The target is a DsbA family protein.

Target sequence: MNDSSSARPAAVLDVWCELECADCRTALDDLRALRARYGDRLELRLRHFPLEKHKHAFAAAQAAEEAAEQGQAWPYIEAVLGRVEDLNRKGEPFLIEAARELGLDAEEFDTALIDGRHILIVDADQAEGKAIGVTGTPTYVIDGELLDGSKSQEGLRERIEEIADRLLAEQEA

Starting binder sequence: QSAEREYLLEFHRAKRVELEEEIESLGEELERMEESGAPEEEYEEVKREYEVAKKRLVKQEVILAAVEAQ

This is the structural model for those sequences.
Amino acid sequence: MNDSSSARPAAVLDVWCELECADCRTALDDLRALRARYGDRLELRLRHFPLEKHKHAFAAAQAAEEAAEQGQAWPYIEAVLGRVEDLNRKGEPFLIEAARELGLDAEEFDTALIDGRHILIVDADQAEGKAIGVTGTPTYVIDGELLDGSKSQEGLRERIEEIADRLLAEQEA
Amino acid sequence: QSAEREYLLEFHRAKRVELEEEIESLGEELERMEESGAPEEEYEEVKREYEVAKKRLVKQEVILAAVEAQ
Repeated sequence: MNDSSSARPAAVLDVWCELECADCRTALDDLRALRARYGDRLELRLRHFPLEKHKHAFAAAQAAEEAAEQGQAWPYIEAVLGRVEDLNRKGEPFLIEAARELGLDAEEFDTALIDGRHILIVDADQAEGKAIGVTGTPTYVIDGELLDGSKSQEGLRERIEEIADRLLAEQEA
Repeated sequence: QSAEREYLLEFHRAKRVELEEEIESLGEELERMEESGAPEEEYEEVKREYEVAKKRLVKQEVILAAVEAQ
């Protein structure tokens, strides 16, 4: 009953973020550390929360969805957040350029940013975030606990690890 | 369904305005660069952006017309 590798439990970490947010860029080190520590036992899910004050955040969320459809969600997220100043300055042309640099289908990206195929998904994420109390980015949710990193990220990775460790131990017990 | 169509229409109409404003801004920048004798490389880069924006507007108009005809 107890071979955890064949029924491997997954803890889920929702990361409410947007790609024009410098605080989300800062969070990348913690996310990489969490992925390194837990592997596929901790599922990291991007949840869209474009901040209205950031002119290109909504378009970048659509682009992240397109990257996910092309199988490269997290590499794209990391590439854009690593160059948040370029997104701020250039807007959608930068989003398309970043896709091309990763070998993604840049023509399809251009189309996706114009034809609205992802706007309902982004809007639904934002509405859900507001409903559960997300007010800034990044905000983490794990096991129903909301951890607001928009003002300070100090100690949050450690808290996430405490919760993840408990969940994984409970599922294997 | 009707609420989703209205949201798509709102999105496409707003995108059209955004592209129209971008094209106007880039056109004005091209005029300033011509008057100032800007380096050829810089002028051609802005001109490429201008032409891309125009092509995107044409695509947007086709999409919007299709949604409005539904």

All structures and outcomes described here are computed predictions, and none has been verified by measurement.

The first mutant carries Y7R, in helix 1 of the binder. What this edit does, basically, is boost predicted binding. The tyrosine lies against the target's I119, L120 and D123. Arginine still touches I119 and L120 and forms a salt bridge with D123, probably because its long stem can rest on nonpolar side chains while its tip meets the carboxylate. Elsewhere, binder F11 gains contact with target F58 and Q62, and binder K59 hydrogen-bonds to target T111. This mutant becomes the incumbent, the best design so far and the base for further edits.

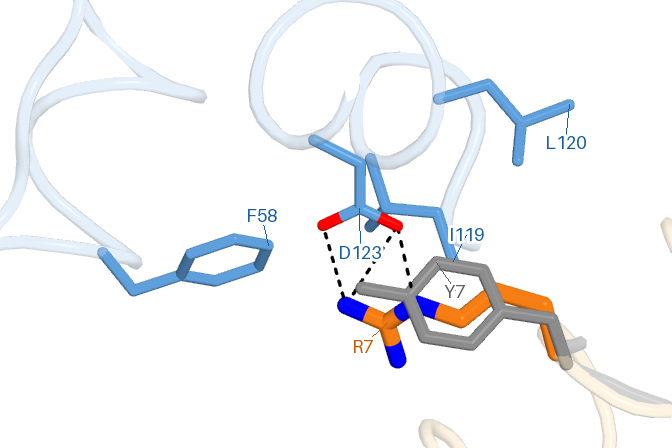
Y7R beside target F58, I119, L120 and D123, with the old side chain in gray, the new one in orange and the target's residues in blue. The close-ups each come from a single predicted structure, whose polar contacts are dashed; the text follows the consensus of the predictions, so the two can differ.

Upon E18Q/E42D, the complex is predicted to form more readily. In helix 1, E18 sits close to the like charge of target E92, and glutamine replaces that repulsion with a hydrogen bond. Binder K15 also gains a hydrogen bond to the backbone of target L113. Position 42, in helix 2, has no steady target contact as either acid, so E18Q is the likelier cause, although it is not tested alone. Both edits pass into the incumbent.

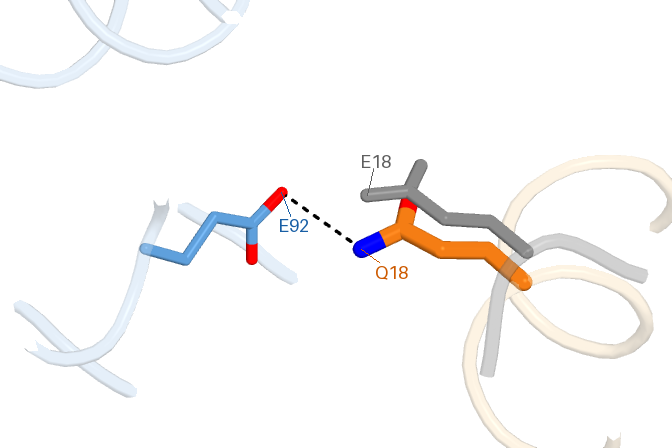
E18Q beside target E92.

The predicted affinity conferred by H12R/K59R trails that of the incumbent. In helix 1, H12 hydrogen-bonds to the backbone of target I114 and D115, whereas arginine keeps only the bond to D115. In helix 2, K59 pairs with target E107 and D110 and hydrogen-bonds to T111, whereas arginine holds only D110. Preserving a charge need not preserve its geometry, though either edit could account for the decline.

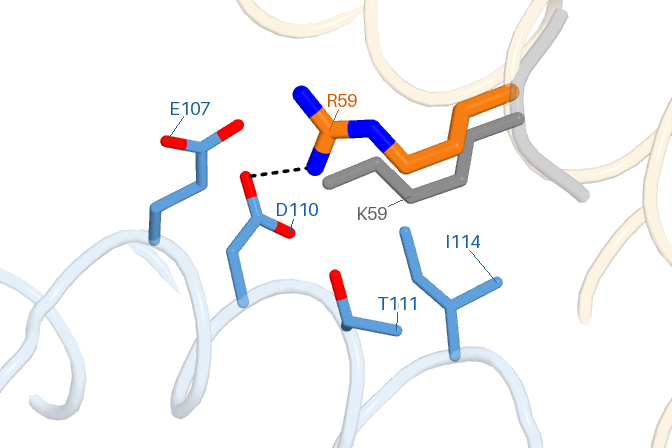
K59R with target E107, D110, T111 and I114.

With E22N/R56I, the binder's modelled hold on the target is far looser, and no reliable bound arrangement emerges. E22, in helix 1, only grazes target P93. R56, in helix 2, bridges the target's E92 and D110 and leans on I114. Isoleucine has neither the charge nor the reach to link those acids, which makes R56I the more plausible culprit.

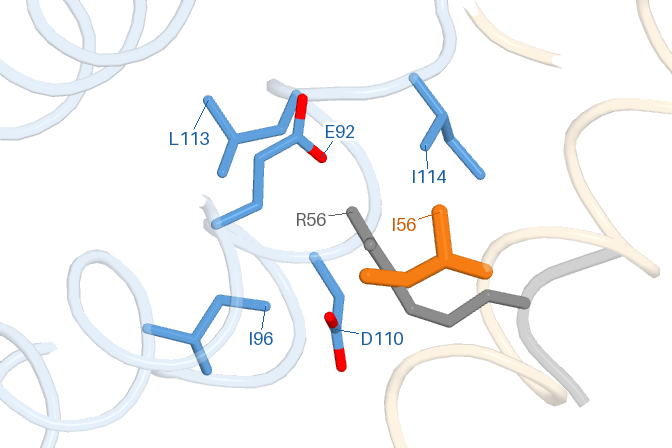
R56I amid target E92, I96, D110, L113 and I114.

What R7I/K15L does is sharply reduce predicted binding. I7 merely touches target D123, where arginine forms a salt bridge. L15, also in helix 1, rests on target I114 but gives up the lysine's salt bridge to E92 and hydrogen bond to the L113 backbone. The binder shifts, and its L8 and F11 leave target G116. Nonpolar contact appears to be a poor substitute for these polar links.

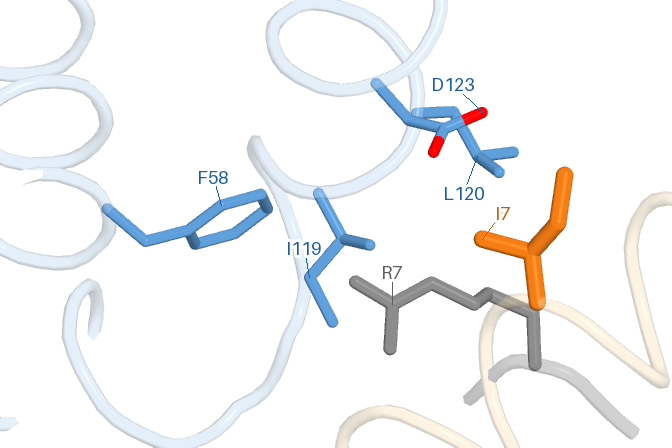
R7I near target F58, I119, L120 and D123.

Upon E4R/R56D, the complex is expected to form far less readily, and its structure cannot be assigned with confidence. In the incumbent, E4 lies against target L120 near the start of helix 1. Aspartate at binder position 56 would put a negative charge where arginine joins target E92 and D110. Repulsion there is a reasonable explanation, though E4R may contribute.

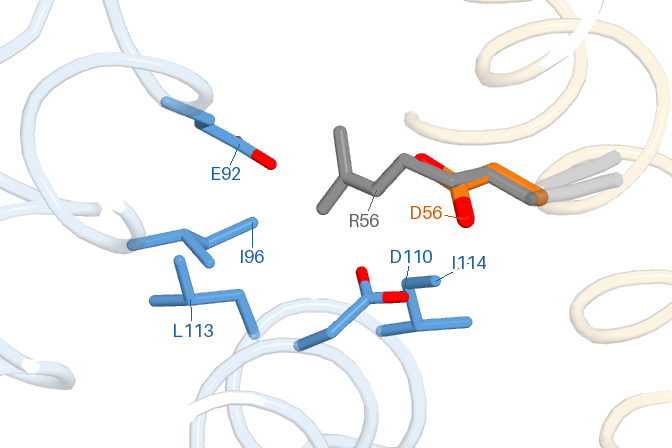
R56D, overlaid on the incumbent's bound structure, with target E92, I96, D110, L113 and I114.

The computed affinity conferred by E22K falls short of the incumbent's. Lysine, like glutamate, just brushes target P93 and finds no charged partner. Further along helix 1, K15 loses its hydrogen bond to the target's L113 backbone and Q18 loses its bond to target E92. The effect may be indirect, since the contacts at position 22 do not explain it.

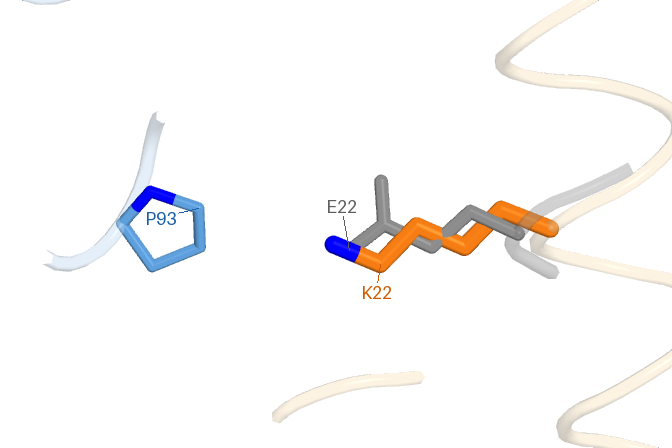
E22K beside target P93.

The edit Q60E leaves the predicted hold far looser, with no dependable placement of the binder. Q60, in helix 2, rests against target I114. Glutamate has nearly the same shape, so charge is the probable problem: a carboxylate would be costly to shield from water against isoleucine, in a region that already holds the target's D110 and D115.

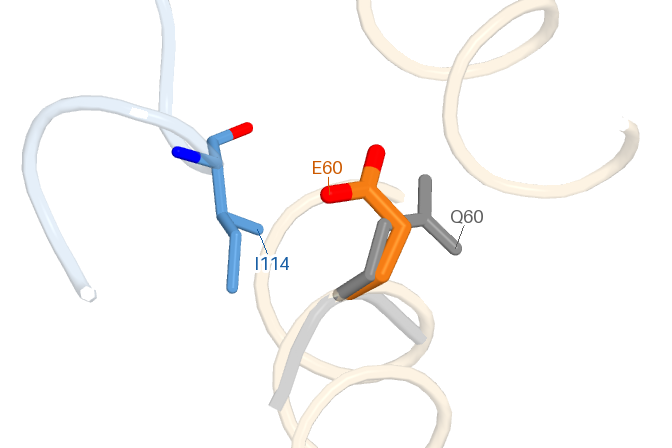
Q60E, overlaid on the incumbent's bound structure, beside target I114.

What R7E/F11E does, in the model, is greatly reduce binding and leave the binder's position uncertain. F11, in helix 1, covers a largely nonpolar patch of target F58, Q62, I114, G116 and I119, which a charged side chain would suit poorly. R7E meanwhile puts an acid in place of the partner of target D123. Either edit could be damaging, and their effects cannot be separated.

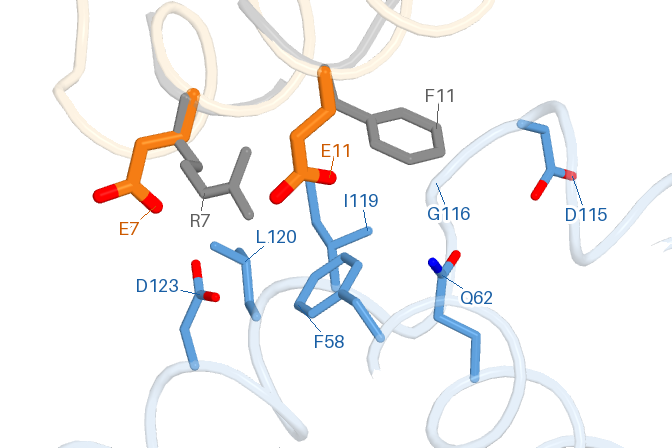
R7E/F11E, overlaid on the incumbent's bound structure, with target F58, Q62, D115, G116, I119, L120 and D123.

Upon K59A, the complex is predicted to form much less readily. Alanine makes no steady target contact, so the lysine's links to target E107, D110 and T111 all vanish. Binder Q60 also parts from target I114, and binder H12 and K15 lose hydrogen bonds to the target backbone. This single edit marks K59 as important and suggests that it steadies neighboring contacts too.

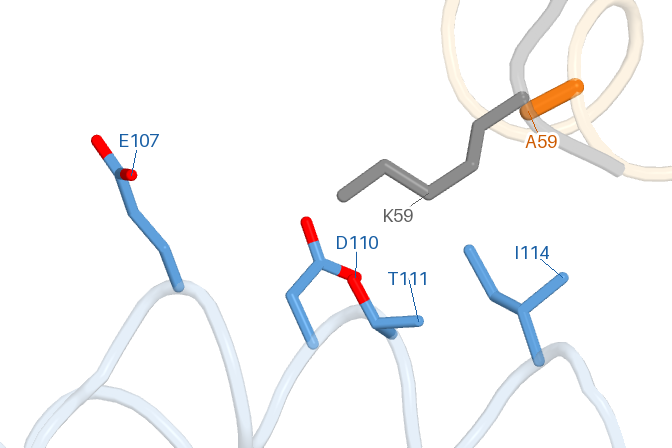
K59A with target E107, D110, T111 and I114.

The modelled affinity conferred by E22D/K59E lags far behind the incumbent's. D22 loses the marginal contact with target P93, while E59 brings a like charge close to target D110 in place of the lysine's salt bridges. Binder Q18 also releases target E92. Since removing the lysine is already costly, reversing its charge probably explains much of the loss.

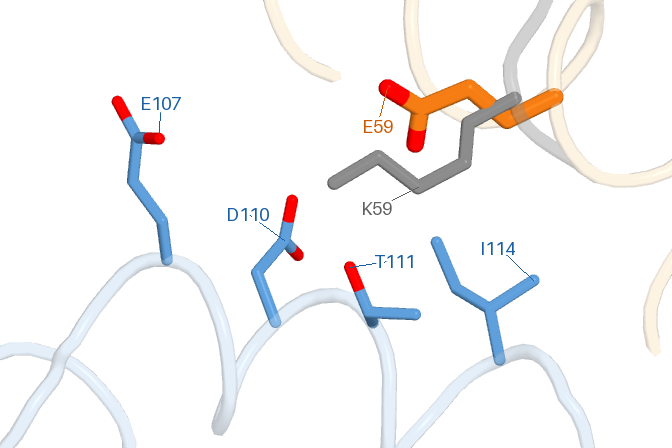
K59E with target E107, D110, T111 and I114.

With R56K/I63M, the expected hold on the target is far looser. K56 retains the arginine's contact with target I114 and its salt bridge to D110, but no longer pairs with E92. M63, further along helix 2, adds target I114 to the isoleucine's contact with D115. The broad, forked tip of arginine may be needed to span the acids, although methionine's share in the result is unknown.

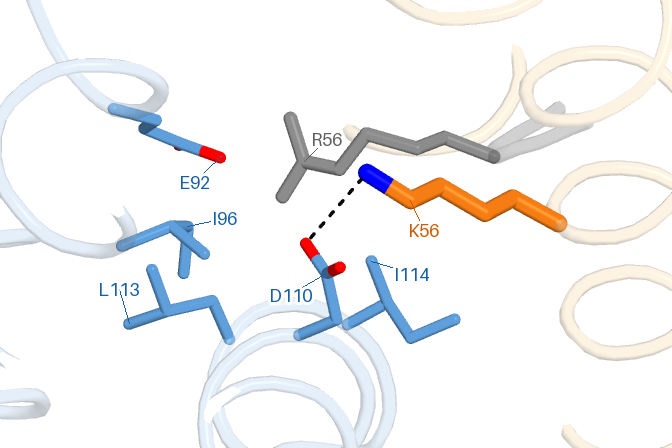
R56K amid target E92, I96, D110, L113 and I114.

What L8E does, basically, is weaken predicted binding. L8, in helix 1, sits against target G116, whereas glutamate only skims I119. Binder H12 also loses its hydrogen bond to the backbone of target D115. Glycine leaves the target's main chain exposed, and leucine presumably covers it better than a charged group that prefers water.

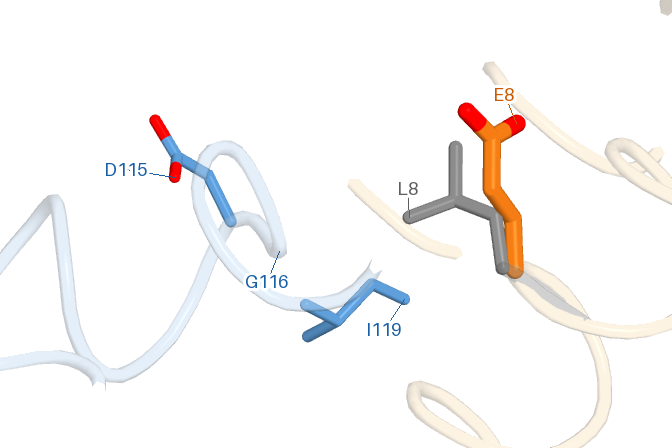
L8E near target D115, G116 and I119.

Upon R7Q/I63F, the complex is predicted to form about as readily as with the incumbent. Q7 exchanges the salt bridge to target D123 for a hydrogen bond and touches L120 instead of I119. F63 spreads across target T111, I114 and D115, where isoleucine meets only D115. A loss at one site may offset a gain at the other, or both edits may matter little. Neither is carried forward from this mutant.

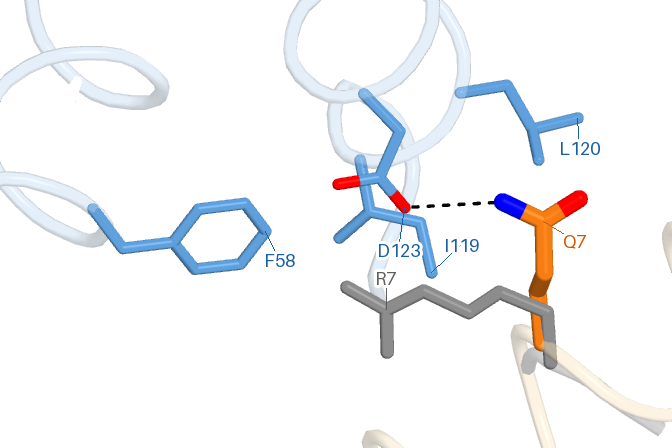
R7Q near target F58, I119, L120 and D123.

The computed affinity conferred by R7I alone is lower than the incumbent's. Isoleucine touches target L120 and D123 but cannot form a salt bridge, and binder L8 and F11 again lose target G116. This supports the value of pairing with D123. The decline is smaller than with R7I/K15L, implying that K15L adds a cost in that mutant.

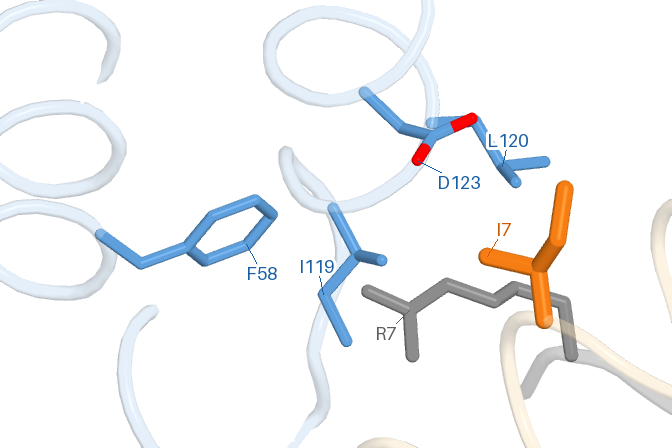
R7I on its own, with target F58, I119, L120 and D123.

With I63F/L64Q, the binder's predicted hold is tighter. F63 keeps the contact with target D115 and extends to T111, while binder K59 gains contact with target I114. These gains come as binder H12 gives up its hydrogen bonds to the target backbone. Position 64, in helix 2, has no steady target contact before or after. The broader surface of the ring is a plausible cause, but neither edit is tested alone. Both join the incumbent.

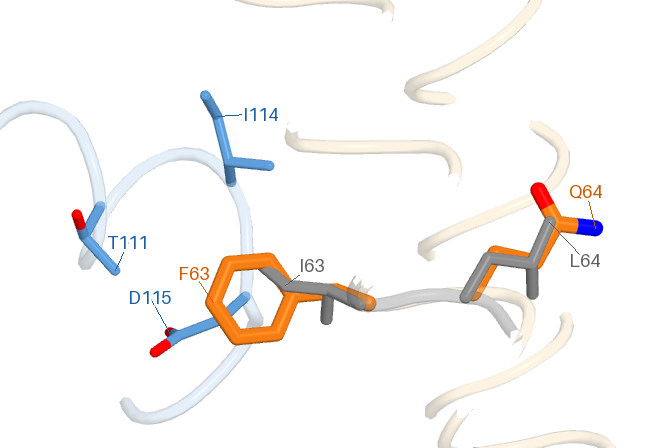
I63F/L64Q with target T111, I114 and D115.

The best design overall carries Y7R/E18Q/E42D/I63F/L64Q. It is predicted to bind far better than the starting design, and its interface is modelled with confidence.

Final binder sequence: QSAERERLLEFHRAKRVQLEEEIESLGEELERMEESGAPEEDYEEVKREYEVAKKRLVKQEVFQAAVEAQ

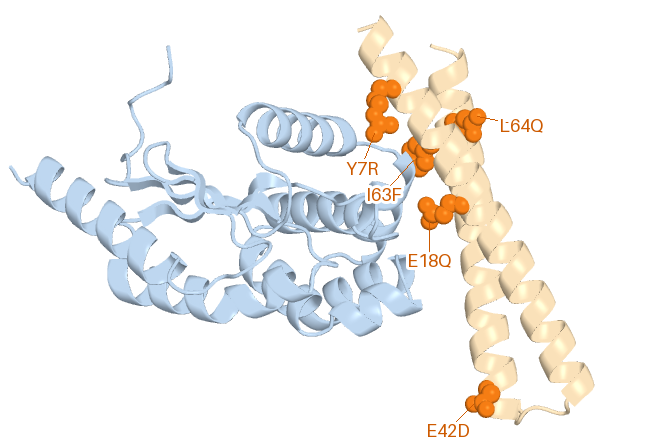
The whole final complex, with the target in pale blue, the binder in pale orange and the side chains that differ from the start as orange spheres.

For this target, the predictions favor a binder that covers the patch around I114, G116 and I119 and meets the surrounding acids with well-placed positive charges. On binder helix 2, these are R56, spanning target E92 and D110, and K59, engaging target D110 and T111. Mutants that swap arginine and lysine at either position fare worse, though each carries another edit. On helix 1, the favored residues are R7 for target D123, K15 for target E92 and the L113 backbone, and a neutral hydrogen-bonding Q18 beside that same E92.

For close packing, the predictions favor binder L8 over target G116, aromatic F11 against target F58, I114 and I119, uncharged Q60 on target I114, and probably F63 against target T111 and D115. They disfavor acids at binder positions 8 and 60, and likely at 7, 11, 18, 56 and 59. They also disfavor lysine at 22, and nonpolar replacements for the basic side chains that pair with the target's carboxylates.